# An antibody Fv against a STAS domain-containing protein from Cystobacterineae

Target sequence: MNQVLEVRRGAASALAGAGRVETLMLEGELSEQDLLTLCDELSQRMHRGLRQVVLDLSEVGHLNYKGVKPLMARAEAFRRTGGDLKLSGLSPYLAAIFRAAGAHDAFEIYPHMNDARAAFGLARAPFV

Starting design: VH: QVQLQQSGPRLVRPSQTLSLTCAISGDSISNLNHAWSWIRQSPSRGLEWLGRTRYRSSWLNDYAVSVKSRITVNPDTSRNQFTLQLNSVTPEDTALYYCARARILVFVIQGAYFDYWGQGTLVTVSS VL: QSALTQPASVSGSPGQSITISCTGTSSDIVLGDFVNWYQQHPDKAPKVLLYELDIRYSGVSSRFSGSKSGNTASLTISGLQAEDQADYHCSSFAGKEQIVFGGGTKLTVL

Here is the predicted structure of the unmutated complex.
Amino acid sequence: MNQVLEVRRGAASALAGAGRVETLMLEGELSEQDLLTLCDELSQRMHRGLRQVVLDLSEVGHLNYKGVKPLMARAEAFRRTGGDLKLSGLSPYLAAIFRAAGAHDAFEIYPHMNDARAAFGLARAPFV
Amino acid sequence: QVQLQQSGPRLVRPSQTLSLTCAISGDSISNLNHAWSWIRQSPSRGLEWLGRTRYRSSWLNDYAVSVKSRITVNPDTSRNQFTLQLNSVTPEDTALYYCARARILVFVIQGAYFDYWGQGTLVTVSS
Amino acid sequence: QSALTQPASVSGSPGQSITISCTGTSSDIVLGDFVNWYQQHPDKAPKVLLYELDIRYSGVSSRFSGSKSGNTASLTISGLQAEDQADYHCSSFAGKEQIVFGGGTKLTVL
Repeated sequence: MNQVLEVRRGAASALAGAGRVETLMLEGELSEQDLLTLCDELSQRMHRGLRQVVLDLSEVGHLNYKGVKPLMARAEAFRRTGGDLKLSGLSPYLAAIFRAAGAHDAFEIYPHMNDARAAFGLARAPFV
Repeated sequence: QVQLQQSGPRLVRPSQTLSLTCAISGDSISNLNHAWSWIRQSPSRGLEWLGRTRYRSSWLNDYAVSVKSRITVNPDTSRNQFTLQLNSVTPEDTALYYCARARILVFVIQGAYFDYWGQGTLVTVSS
Repeated sequence: QSALTQPASVSGSPGQSITISCTGTSSDIVLGDFVNWYQQHPDKAPKVLLYELDIRYSGVSSRFSGSKSGNTASLTISGLQAEDQADYHCSSFAGKEQIVFGGGTKLTVL
């Protein structure tokens, strides 16, 4: 028998090399240009092998709606690699901005970053 | 080119306030890409991050849980410096104190790494 | 206890490769790409070697490299030299807005 992959409640976090999840905790008021710069940073990380990203917006006070579509395109790029870009911590105010930009269904959105991180673990049940 | 110069007393009595100053040259304390931190080091605890200040439309501070009730980090833009105040010190606060600059990437709170450090100030807390 | 665990000491001979580990201490502390490594010689301030897991700071020798497997980050020093004798510290974030260091590792070059 192949080595039994032990399914522990922490197994998703212990899947070496298969499913690193990076959480980027953002803050401040993000202009369109700030979001374009963030997308460039995400692309660099994707080229280094990052596949699973959580953007936590719990400390973000404002976000320019014109940067939402570039962010949608970045999430699609991660999905093409078999990963995803998930969001967490959207205030009702930020959620309205995403909705107004036509992005209300464009992302998986979670209340807290730990929920978003766990969602990758569920999708990646214990096989490497 | 960037330098952090520390100053402040090296002996503090228990129950008093430890105050240290870090003067910055070669950079601006208001630089959006940087945060300004205090870190201490002791043989028993190793390196211990204490807190930081950074500018994001206003001054934002984060403090280590272990000292949060006693610490204040204050920026001073007119002198391009920042201070540490640690209240109600005990002998357990005896340590080598450093100020440090952290590079912060693209409004990301994490990923800060400390690229410039002050010279260190050994602070002894005793009667 | 530190949120990050490092061995207290490691040793190696000149020319060998050595590895220093840095492990999150609970299931809630998951190391991402924001692991940094610092070298500290006696009586000197730490200096950054690697940031974001494996990116070498300007001027740092290619003998220093970083990696991660599971919840353990590793600093590898190849071609060990006498000048590498120092303390080594890892750092990362723990939860929201907390920066943490490992306990430090004393490297002895035999």

The site on this STAS domain-containing protein comprised a strand from Glu22 to Glu27, a helical face from Asp34 to Arg48, and nearby loop residues including Arg20, Leu30 and Glu59. In the starting design, CDR-H3 paired with the strand through backbone hydrogen bonds, while charged residues from both antibody chains formed salt bridges around it.

Binder residues carry H: for the heavy chain or L: for the light chain, and target residues have no prefix. Numbering is sequential along each chain. Every structure and effect reported here was computed, not measured.

Round 1. The binder was altered by replacing H:arginine 56 with valine, and its predicted grip on the target loosened. The arginine had rested against Glu27 and formed a salt bridge with it. Valine offered neither the reach nor the charge, which may explain why the variant could not be placed reliably on the target. H:Arg56 stayed.

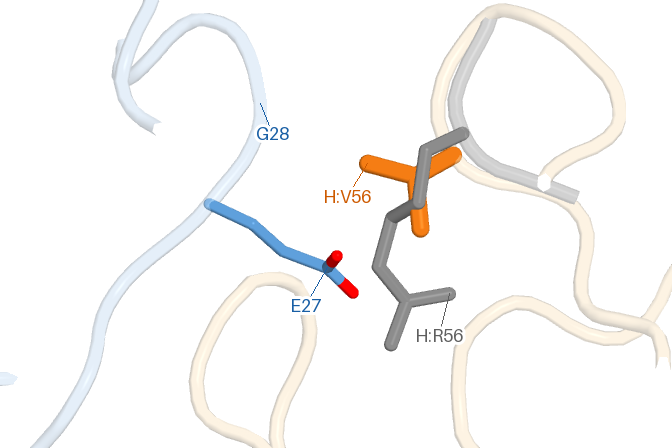
H:arginine 56 to valine, overlaid on the earlier design's pose near Glu27 and Gly28, with the old side chain gray, the new one orange and target residues blue. Dashes in these pictures mark polar contacts in a single prediction; the text follows the consensus of the predictions, so the two can differ.

Round 2. The L:isoleucine 55 to valine variant was predicted to be a better binder than the best design so far, and was carried forward. Both side chains lay against Arg48. Elsewhere, H:Arg54 lost its packing against Glu27, and H:Arg56 lost its salt bridge to that residue. These contacts did not explain the gain.

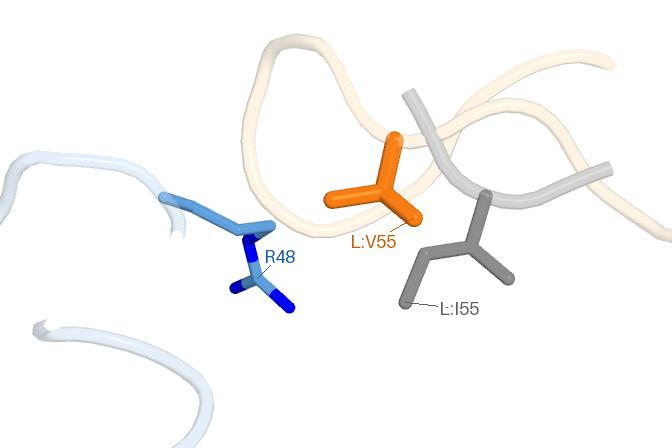
L:isoleucine 55 to valine, beside Arg48.

Round 3. In the modelled complex, the L:leucine 53 to lysine variant bound far less favorably than the best design so far. The leucine had only grazed Arg20, yet with lysine no dependable binding arrangement emerged. Repulsion between lysine and Arg20 was a plausible cause, and the leucine was retained.

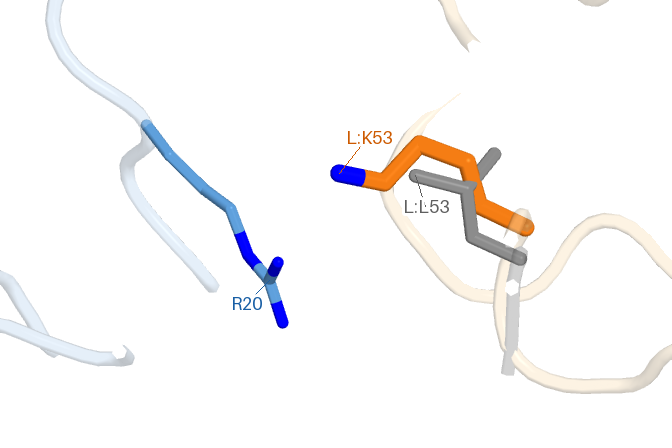
L:leucine 53 to lysine, beside Arg20.

Round 4. Replacing H:isoleucine 109 with valine was computed to be negative for binding, and was dropped. The isoleucine had made a backbone-to-backbone hydrogen bond with Met25 while nestling against Met25 and Glu27. The variant's placement was uncertain. Valine has the same backbone groups but one carbon fewer, so poorer coverage of the strand may have been responsible.

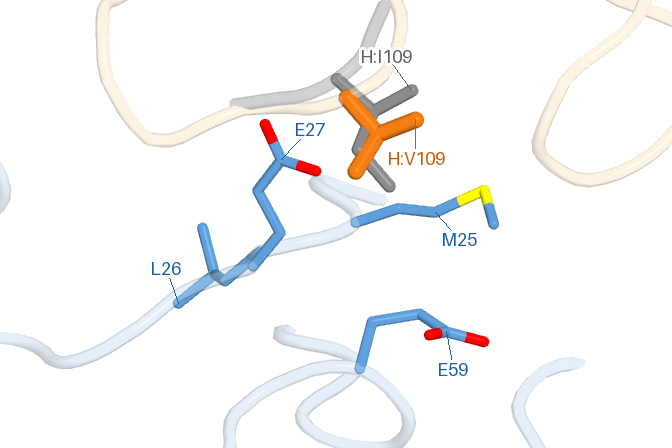
H:isoleucine 109 to valine, with Met25, Leu26, Glu27 and Glu59.

Round 5. Once H:leucine 105 was changed to tyrosine, the predicted interaction weakened. The leucine had leaned on Glu41 in the helix, whereas the variant had no well-defined position on the target. The larger, stiffer ring may have fitted that surface poorly. H:Leu105 remained.

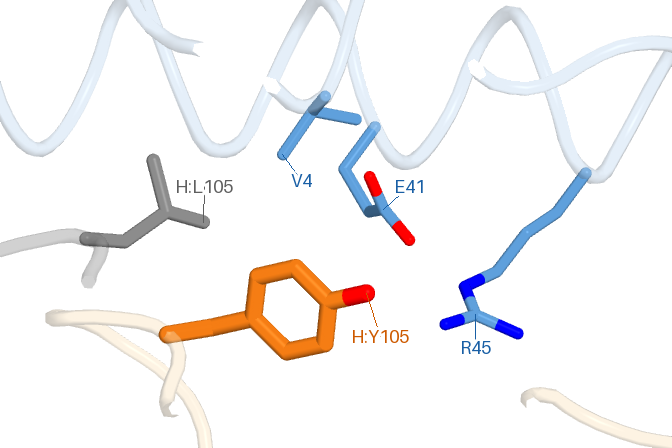
H:leucine 105 to tyrosine, with Val4, Glu41 and Arg45.

Round 6. Expected binding strength for the L:aspartate 33 to tyrosine variant was lower than for the best design so far. The aspartate had formed a salt bridge with Arg20, although it also touched the like-charged Glu22. The variant gave no trustworthy contacts, but losing the bridge probably outweighed any relief from repulsion. The aspartate was kept.

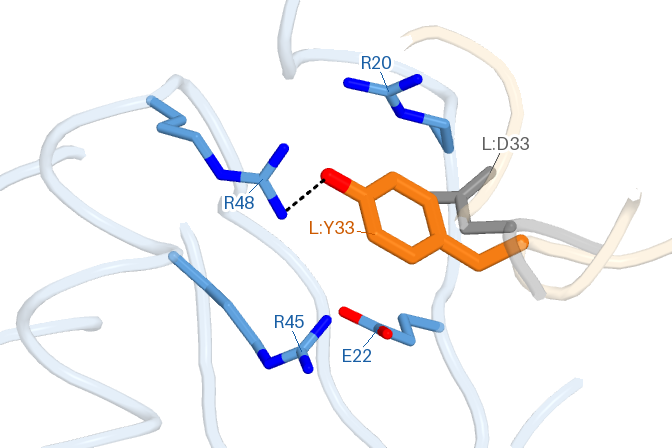
L:aspartate 33 to tyrosine, with Arg20, Glu22, Arg45 and Arg48.

Round 7. Changing H:phenylalanine 107 to glutamate greatly loosened the binder's predicted grip, and the replacement was discarded. The ring had sat against Leu30, Asp34, Thr37 and Leu38, while its backbone hydrogen-bonded to that of Glu27. The variant could not be positioned with confidence. A carboxylate was presumably unwelcome between two leucines and close to an aspartate.

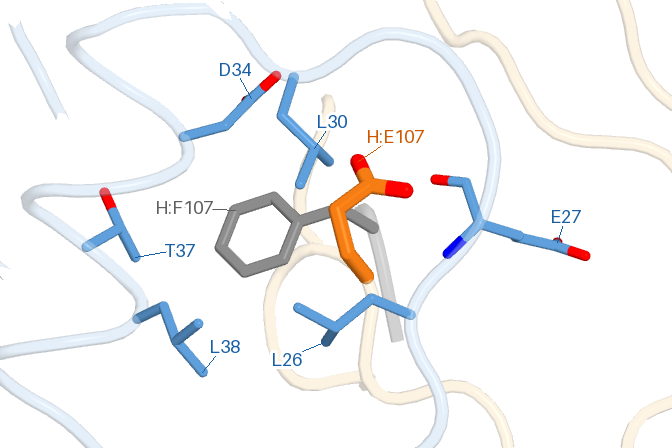
H:phenylalanine 107 to glutamate, with Glu27, Leu30, Asp34, Thr37 and Leu38.

Round 8. The H:phenylalanine 107 to isoleucine variant was predicted to be about as good a binder as the best design so far. Isoleucine preserved the backbone bond to Glu27 and the contacts with Leu30 and Asp34, exchanging Thr37 and Leu38 for Leu26. Together with round 7, this suggested that hydrophobic character mattered more here than aromaticity. H:Phe107 stayed.

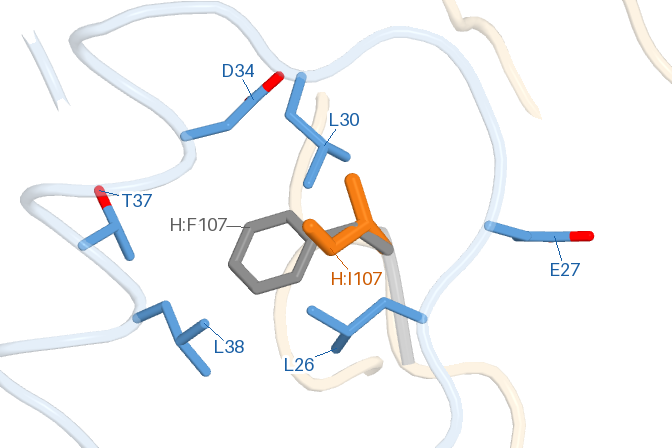
H:phenylalanine 107 to isoleucine, with Leu26, Glu27, Leu30, Asp34, Thr37 and Leu38.

Round 9. As modelled, the H:arginine 54 to leucine variant bound far less favorably than the best design so far. The arginine had formed a salt bridge with Glu27, which leucine could not supply, and the variant's binding geometry was unresolved. That bridge may have mattered especially because H:Arg56 had lost its own in round 2. H:Arg54 was retained.

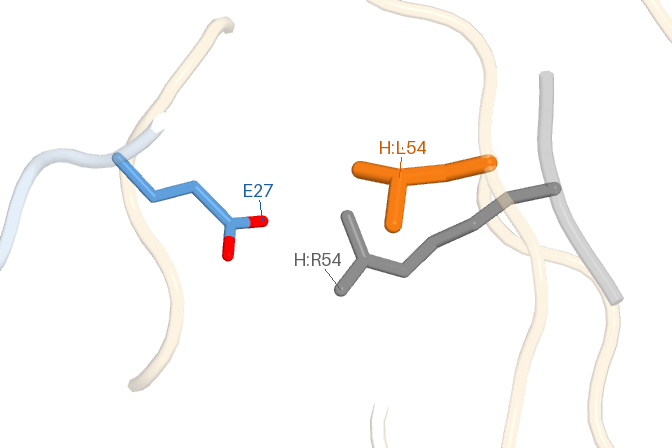
H:arginine 54 to leucine, beside Glu27.

Round 10. Replacing L:serine 27 with arginine gave a computed outcome that was roughly flat for binding. Neither residue made steady contact with the target from this CDR-L1 position, so the added charge apparently found no partner. The serine stayed.

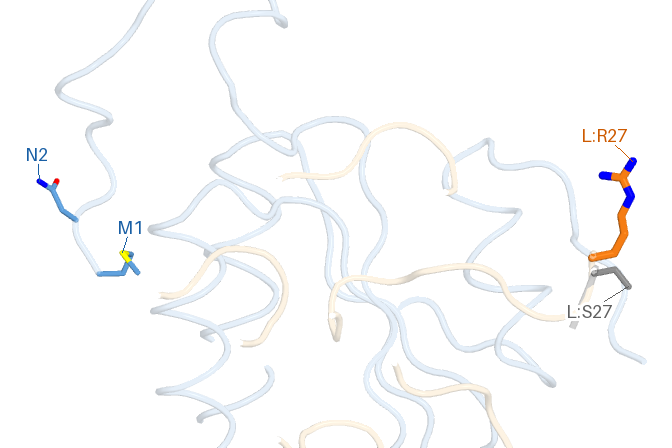
L:serine 27 to arginine, with Met1 and Asn2.

Round 11. Once H:valine 108 was changed to leucine, the predicted interaction strengthened, and the replacement was kept. Both residues lay against Leu24, but neighboring H:Ile109 now also touched Leu26. The longer side chain may have seated CDR-H3 more snugly along the strand, enough to offset a new approach of L:Glu52 to the like-charged Glu41.

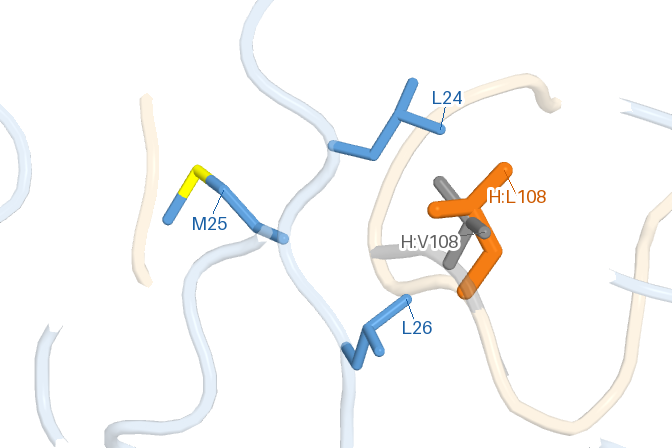
H:valine 108 to leucine, with Leu24, Met25 and Leu26.

Round 12. Predicted binding strength for the H:glycine 111 to arginine variant was higher than for the best design so far. Glycine had made no lasting target contact, whereas arginine reached Glu41 to form a salt bridge. That pairing seemed to outweigh both the arginine's closeness to Arg45 and the loss of a bridge between L:Glu52 and Arg48. H:Arg111 was carried forward.

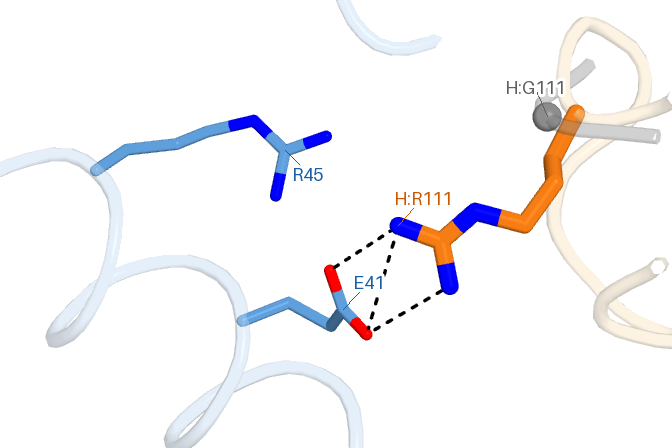
H:glycine 111 to arginine, with Glu41 and Arg45.

Round 13. The binder was altered by changing H:valine 106 to lysine, which tightened its modelled grip. By this stage the valine only brushed Glu27 and Asp34. Lysine lay along Asp34 and formed a salt bridge with it, probably turning a marginal contact into a useful charge pair. The lysine was adopted.

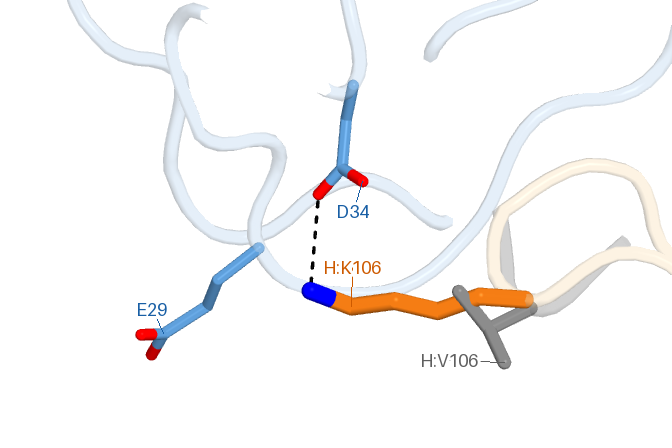
H:valine 106 to lysine, with Glu29 and Asp34.

Round 14. The L:glutamate 97 to tyrosine variant was predicted to be a better binder than the best design so far, and was kept. The glutamate in CDR-L3 had sat near the like-charged Glu27, whereas tyrosine hydrogen-bonded to that residue. Relief of repulsion and the new bond could both have contributed.

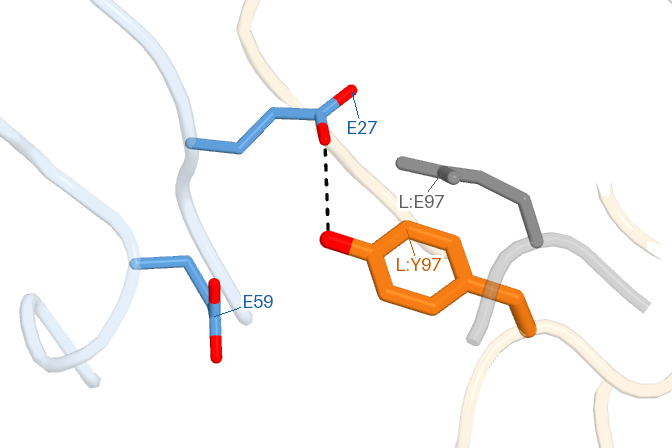
L:glutamate 97 to tyrosine, with Glu27 and Glu59.

The best design overall came from round 14 and combined L:Val55, H:Leu108, H:Arg111, H:Lys106 and L:Tyr97. It was predicted to bind far better than the starting design, and its interface was modelled with confidence.

Final design: VH: QVQLQQSGPRLVRPSQTLSLTCAISGDSISNLNHAWSWIRQSPSRGLEWLGRTRYRSSWLNDYAVSVKSRITVNPDTSRNQFTLQLNSVTPEDTALYYCARARILKFLIQRAYFDYWGQGTLVTVSS VL: QSALTQPASVSGSPGQSITISCTGTSSDIVLGDFVNWYQQHPDKAPKVLLYELDVRYSGVSSRFSGSKSGNTASLTISGLQAEDQADYHCSSFAGKYQIVFGGGTKLTVL

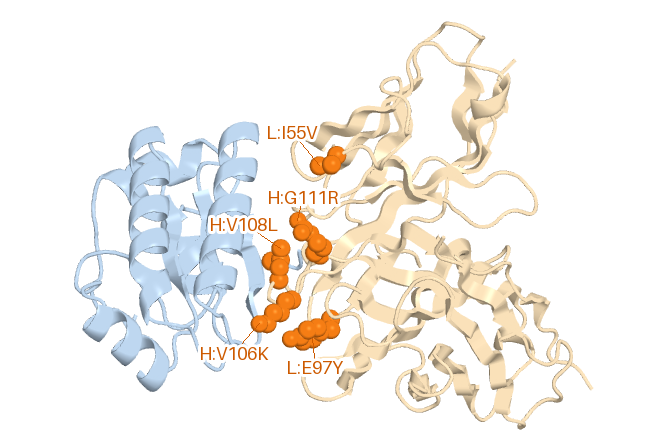
The whole final complex, with the target pale blue, the binder pale orange and side chains that differ from the start as orange spheres.

The predictions favored a CDR-H3 that hydrogen-bonded to the target strand's backbone through H:Phe107, H:Ile109 and H:Gln110, and covered the adjoining surface with sizeable hydrophobic side chains. Phenylalanine or isoleucine served at H:107, while leucine at H:108 and isoleucine at H:109 each outperformed valine.

Around that core, they favored positive charges or hydrogen-bond donors facing the target's acids: H:Arg54 and L:Tyr97 at Glu27, H:Lys106 at Asp34, and H:Arg111 at Glu41. Light-chain acids met the target's arginines, with L:Asp33 at Arg20, L:Glu52 at Arg45 and L:Asp54 at Arg48, although only the first was tested by replacement. Valine was preferred to isoleucine at L:55, for unclear reasons.

The predictions argued most strongly against glutamate at H:107, lysine at L:53 near Arg20, and leucine in place of H:Arg54. They also disfavored tyrosine at H:105 or L:33 and, in the starting design, valine in place of H:Arg56.